# Designing a minibinder for a LysR family regulator

The target is a LysR family transcriptional regulator from Enterobacterales, possibly a single domain of it: MLANLEVKWLYDVIALEESRSFTLAAKARNISQSSFSRRIQSLEASLGFSIFDRSANPLQLTNRGKIFVGYARNMLDDMDFSDQPY

The starting binder has 92 residues: MLTEEEFEKEFKKFKERVDKEFDEVVKEGKITPETAEKFKNRFFEFLKENKKRLRFFLKEVKYAFILFIVMIRMGVNPEEVFDNFMSKLRKL

Predicted structure:
């Protein structure tokens, strides 16, 4: 459910996309691997599609996952620029 | 922390960006102009009603909005996405 959607989920997805490892991404986000995996699964359930192809080794994005991350990165870059504290 | 003057600038910029993003998803055929207007009116009403508090959570609102727009662009049901977006905002 999107009612549980958190800003941290954007950064969780990006961390996993960059590291291609649930273990490394969870470490980067300072939570257990099991908690990290559950957060990704919750987001994917809310989206109605998978972002990551867990059957791939190393971990890969699905085609829809690549599109999702692309949009997310572009908007984060633009809004972080305009939202920088001074 | 932002001063009142700095916050007003950021708030205006954010509202202009919201207008732009809704125009984009309408142009892409993801939602109708009527649906976009309904969503904007409800979201701007939230922003107006919560303006004093927004100095403390504008970043969270911006990121929730990013997720909302991305999900619409990915083809998730617009009404469901918007309802969950507004529900998250009310919890802030």

The site is largely hydrophobic. The binder's second helix lies across target Leu5, Leu10, Phe68, Tyr71, Met75, Leu76 and Met79. Its first helix reaches target Asp78 and Met79, and its third meets the target's N-terminus.

All structures and effects here come from prediction, without experimental confirmation. Each mutant is built on the best design so far, and its mutations are kept only if it does better.

## Methionine in place of Ile66

Binder Ile66 nestles among target Leu10, Met75, Leu76 and Met79. The bottom line is poorer predicted binding. Methionine loses both leucines and the binder shifts, suggesting that this spot depends on shape as well as hydrophobicity.

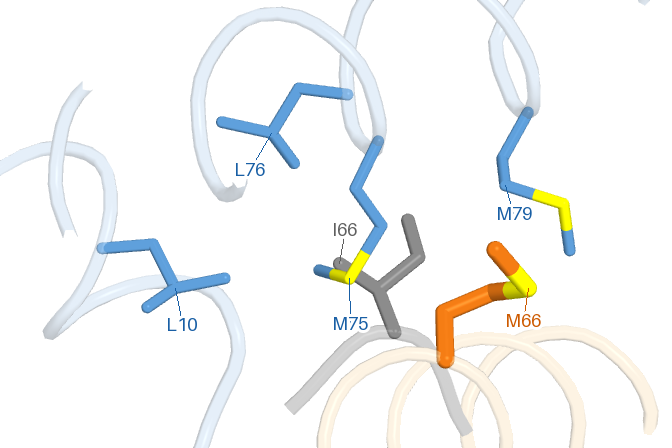
Methionine (orange) replaces binder Ile66 (gray) among target Leu10, Met75, Leu76 and Met79 (blue). These views use one predicted model apiece and draw its polar contacts as dashes; the text follows the consensus of the predictions, so the two can differ.

## Alanine in place of Asn84

Binder Asn84, in the third helix, touches target Leu2. Against the best design so far, this mutant's predicted binding is far superior, and Ala84 is kept. Alanine touches the same leucine, so contacts do not explain the gain. A small, nonpolar, helix-favoring residue may simply sit more comfortably here.

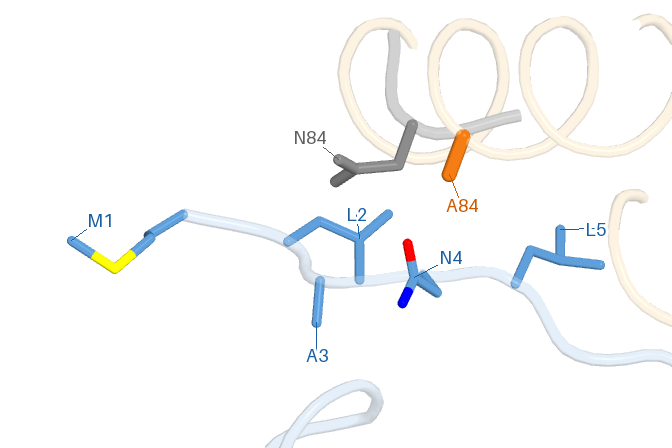
Alanine replaces binder Asn84 beside target Met1 to Leu5.

## Glutamate in place of Leu67

Binder Leu67 rests against target Leu5, Trp9 and Leu10. The predicted outcome is a large loss of affinity. Glutamate only grazes target Val7 and Trp9, probably because a charge is costly to bury among nonpolar groups.

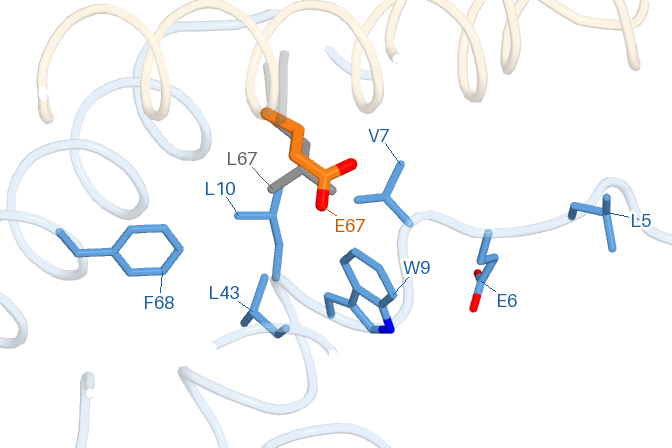
Glutamate replaces binder Leu67 near target Leu5, Val7, Trp9 and Leu10.

## Phenylalanine in place of Lys62, alanine in place of Glu80

Binder Lys62 lies against target Phe81, while binder Glu80 brushes target Met1 and Leu2. Together, the mutations give much poorer predicted binding. Phenylalanine still meets Phe81 and alanine brushes Leu2, but binder Phe65 and Ile66 lose target Met79. That may matter, though neither mutation can be blamed alone.

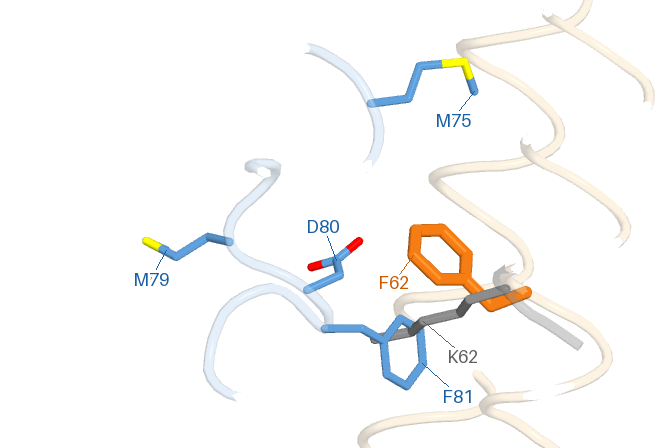
Phenylalanine replaces binder Lys62 near target Met79 and Phe81.

## Phenylalanine in place of Arg73

Binder Arg73 leans on target Tyr71. In the modelled comparison, the mutant binds less well. Phenylalanine keeps that contact, so the cause is unclear. The tyrosine ring may prefer a flexible, positively charged neighbor.

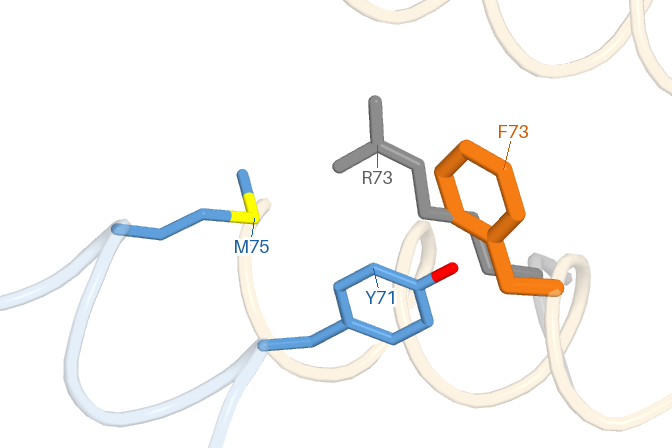
Phenylalanine replaces binder Arg73 near target Tyr71 and Met75.

## Phenylalanine in place of Met74

Binder Met74 fits among target Phe49, Arg64, Ile67, Phe68 and Tyr71, and its backbone hydrogen-bonds to Arg64. Predicted affinity falls sharply. Phenylalanine loses Arg64 entirely, and binder Leu67 leaves target Leu10. A rigid ring probably cannot follow this pocket as methionine does.

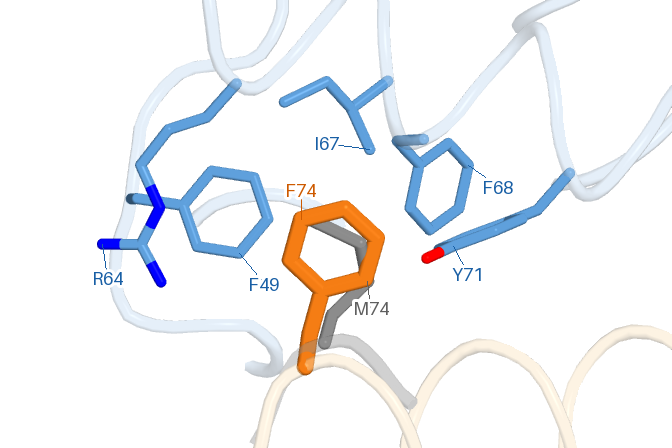
Phenylalanine replaces binder Met74 among target Phe49, Arg64, Ile67, Phe68 and Tyr71.

## Phenylalanine in place of Tyr63, valine in place of Ile66

Binder Tyr63 contacts target Val7, Tyr11, Leu76 and Phe81. Binder Ile66 meets Phe81 as well as its leucine and methionine partners. The net result is much poorer predicted binding. Phenylalanine keeps its neighbors and valine loses only Phe81. Looser packing or the missing hydroxyl could be responsible, and this pair cannot separate them.

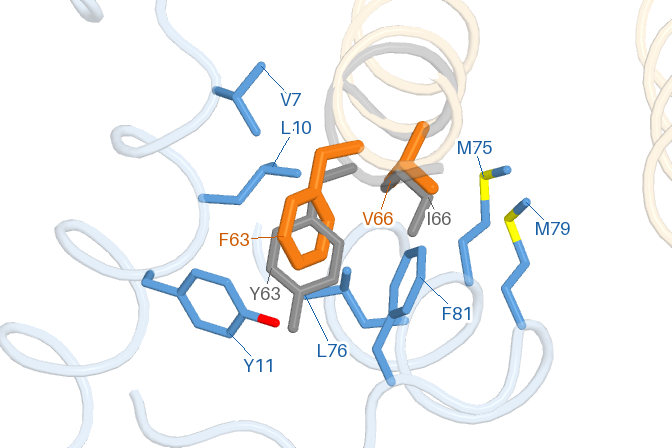
Phenylalanine and valine replace binder Tyr63 and Ile66 near target Val7, Leu10, Tyr11, Leu76 and Phe81.

## Aspartate in place of Glu60

Binder Glu60 just reaches target Val7. Predicted binding is indistinguishable from that of the best design so far. Aspartate keeps the charge and the glancing contact, so length seems unimportant here.

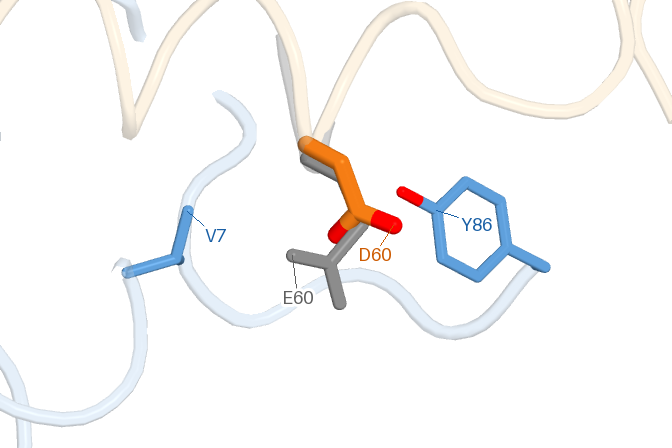
Aspartate replaces binder Glu60 near target Val7 and Tyr86.

## Tyrosine in place of Glu21

Binder Glu21, in the first helix, touches target Met75. The prediction is a gain of affinity, and Tyr21 is carried forward. Tyrosine covers target Met75, Asp78 and Met79 and hydrogen-bonds to Asp78, which also gains a salt bridge from binder Lys20. A ring tipped with a hydroxyl probably suits this mixed surface better than an acid does.

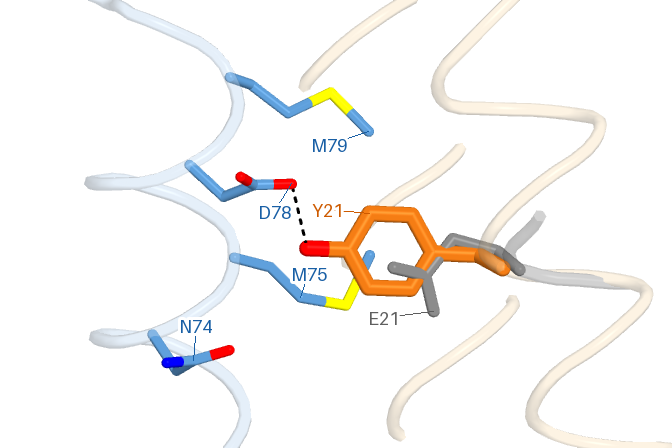
Tyrosine replaces binder Glu21 beside target Met75, Asp78 and Met79.

## Serine in place of Lys20, methionine in place of Phe85

Binder Lys20 makes that salt bridge, while binder Phe85 skims target Leu5. Overall, predicted binding is unaffected. Serine has no steady target contact and methionine still skims Leu5. The bridge looks dispensable, unless the mutations offset each other.

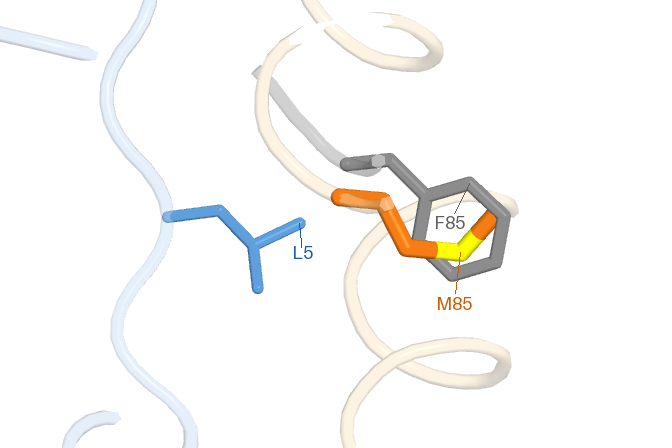
Methionine replaces binder Phe85 near target Leu5.

## Threonine in place of Val70

Binder Val70 sits against target Phe68 and Tyr71. The mutant matches the best design so far in modelled binding. Threonine keeps Phe68 but loses Tyr71, while binder Ile66 picks up target Ala72. Its valine-like shape may make the hydroxyl tolerable.

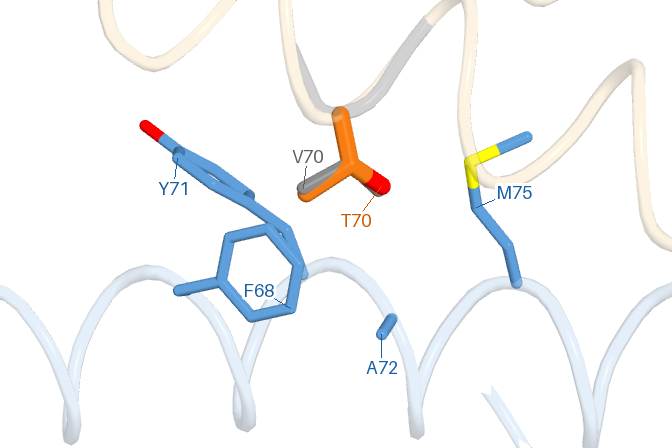
Threonine replaces binder Val70 near target Phe68, Tyr71 and Ala72.

## Serine in place of Ala64, glutamate in place of Lys88

Binder Ala64 grazes target Leu5 and Val7, and binder Lys88 forms a salt bridge with target Glu6. Predicted affinity rises, and both mutations are kept. Serine's contacts stay light. Glutamate gives up the bridge but lies along target Leu5, Glu6 and Val7, hydrogen-bonding to the Val7 backbone. Binder Glu80 also gains a hydrogen bond to the backbone of target Ala3. A closer hold on the N-terminus may explain the gain, but neither mutation is tested alone.

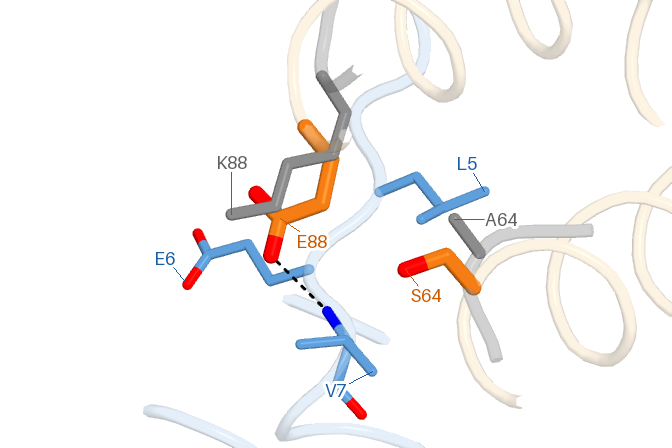
Glutamate and serine replace binder Lys88 and Ala64 beside target Leu5, Glu6 and Val7.

## Lysine in place of Arg17

Binder Arg17 touches target Asp78 and Met79, forming a salt bridge with Asp78 and a hydrogen bond to its backbone. On balance, predicted binding holds steady. Lysine loses only the backbone bond, so a long, positive side chain seems sufficient.

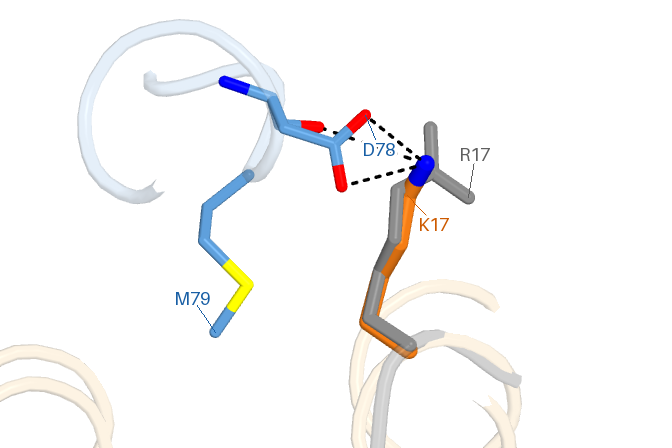
Lysine replaces binder Arg17 beside target Asp78 and Met79.

## Tryptophan in place of Ile66

Binder Ile66 still sits among target Leu10, Met75, Leu76 and Met79. Beside the best design so far, this mutant is far inferior in predicted binding. Tryptophan reaches target Ala72 but loses Leu76 and Met79. The binder shifts, and its Tyr63 leaves target Tyr11 and Leu76. The ring is probably too bulky for a space that isoleucine fits closely.

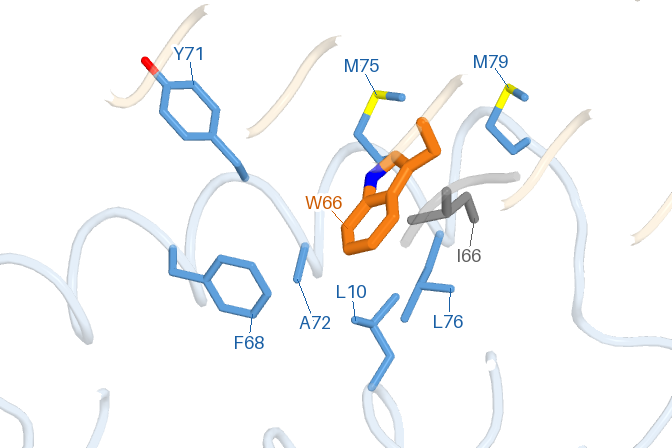
Tryptophan replaces binder Ile66 among target Leu10, Ala72, Met75, Leu76 and Met79.

## Histidine in place of Phe14

Binder Phe14 rests against target Met79. No real change in affinity is predicted. Histidine hardly reaches Met79, while binder Tyr63 gains a hydrogen bond to target Asp80. The Met79 contact may be minor here, or the new bond may compensate.

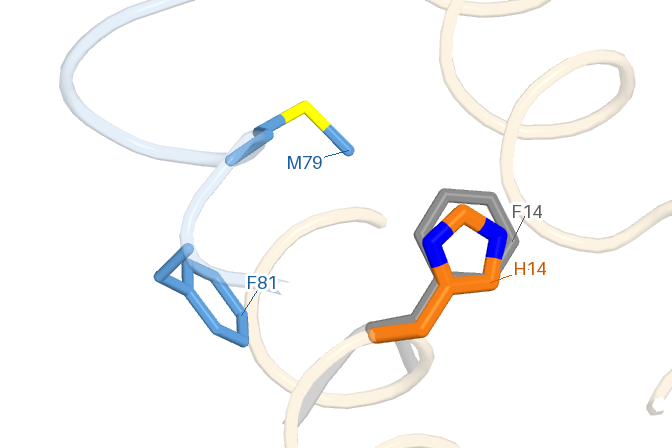
Histidine replaces binder Phe14 near target Met79 and Phe81.

## Threonine in place of Lys59, lysine in place of Arg73

Binder Lys59 lies against target Tyr11, and binder Arg73 against target Tyr71. The pair leaves predicted binding about the same. Threonine only brushes Tyr11, and lysine keeps Tyr71, consistent with that ring favoring a flexible, positive partner.

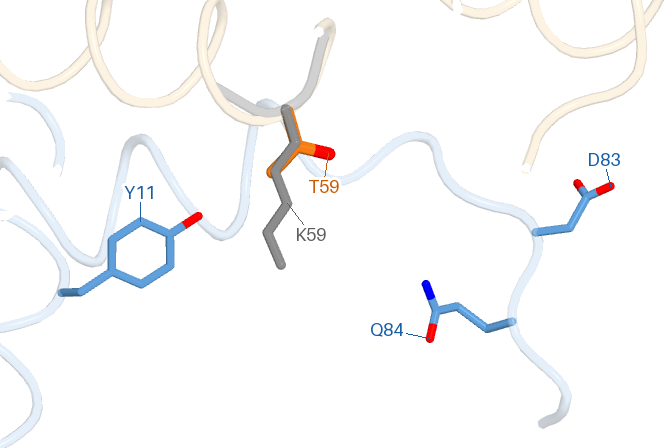
Threonine replaces binder Lys59 near target Tyr11, Asp83 and Gln84.

## Tyrosine in place of Phe14

Binder Phe14 again starts out against target Met79. The mutant's computed binding is level with that of the best design so far. Tyrosine keeps the contact, suggesting that the position accepts various rings.

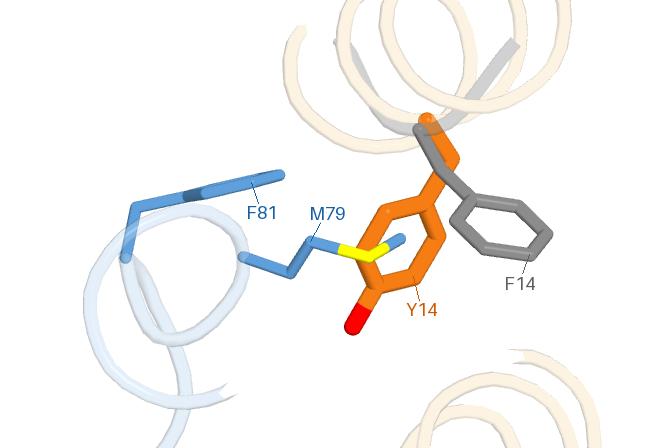
Tyrosine replaces binder Phe14 near target Met79 and Phe81.

## Tryptophan in place of Lys13

Binder Lys13 touches target Phe81. Predicted affinity is essentially unchanged. Tryptophan spreads over target Asp78 to Phe81, but binder Arg17 loses Met79 and binder Lys62 loses Phe81. It may merely take over its neighbors' contacts.

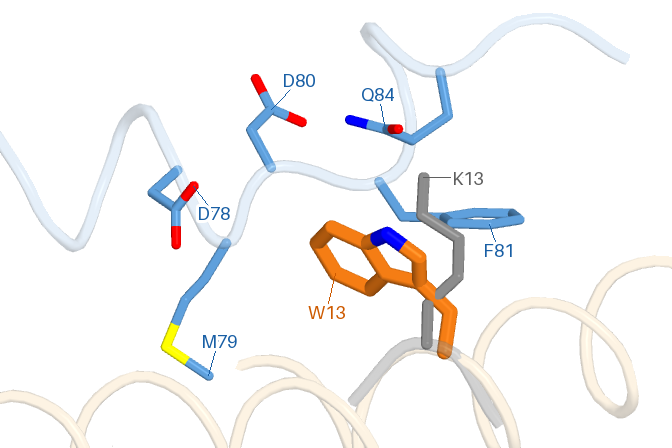
Tryptophan replaces binder Lys13 beside target Asp78, Met79, Asp80 and Phe81.

## The best design

The best design carries Tyr21, Ser64, Ala84 and Glu88, and is predicted to bind far better than the start, with a confidently modelled interface: MLTEEEFEKEFKKFKERVDKYFDEVVKEGKITPETAEKFKNRFFEFLKENKKRLRFFLKEVKYSFILFIVMIRMGVNPEEVFDAFMSELRKL

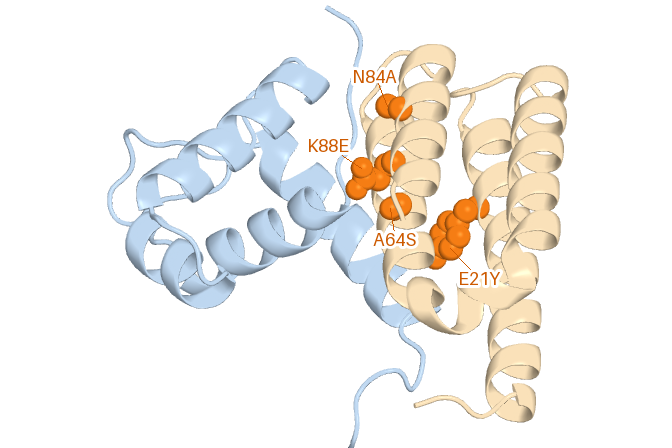
The final complex shows the target in pale blue, the binder in pale orange and the changed side chains as orange spheres.

## What this target wants

The predictions favor a closely fitted hydrophobic core on the binder's second helix: Ile66 against target Leu10, Met75, Leu76 and Met79, Leu67 against target Leu5 and Trp9, and flexible Met74 beside target Phe49 and Phe68. They disfavor methionine or tryptophan at binder position 66, glutamate at 67, and phenylalanine at 73 or 74. Binder Lys62, Tyr63 and Glu80 are prudent to keep, although the evidence comes only from paired mutations.

The predicted gains lie around this core: tyrosine at binder position 21 facing target Met75 and Asp78, alanine at 84 by the target's N-terminus, and Glu88, paired with Ser64, reaching the target's Val7 backbone. Arginine or lysine appears to serve at binder positions 17 and 73, while positions 13, 14, 60 and 70 tolerate the replacements tried without a predicted gain.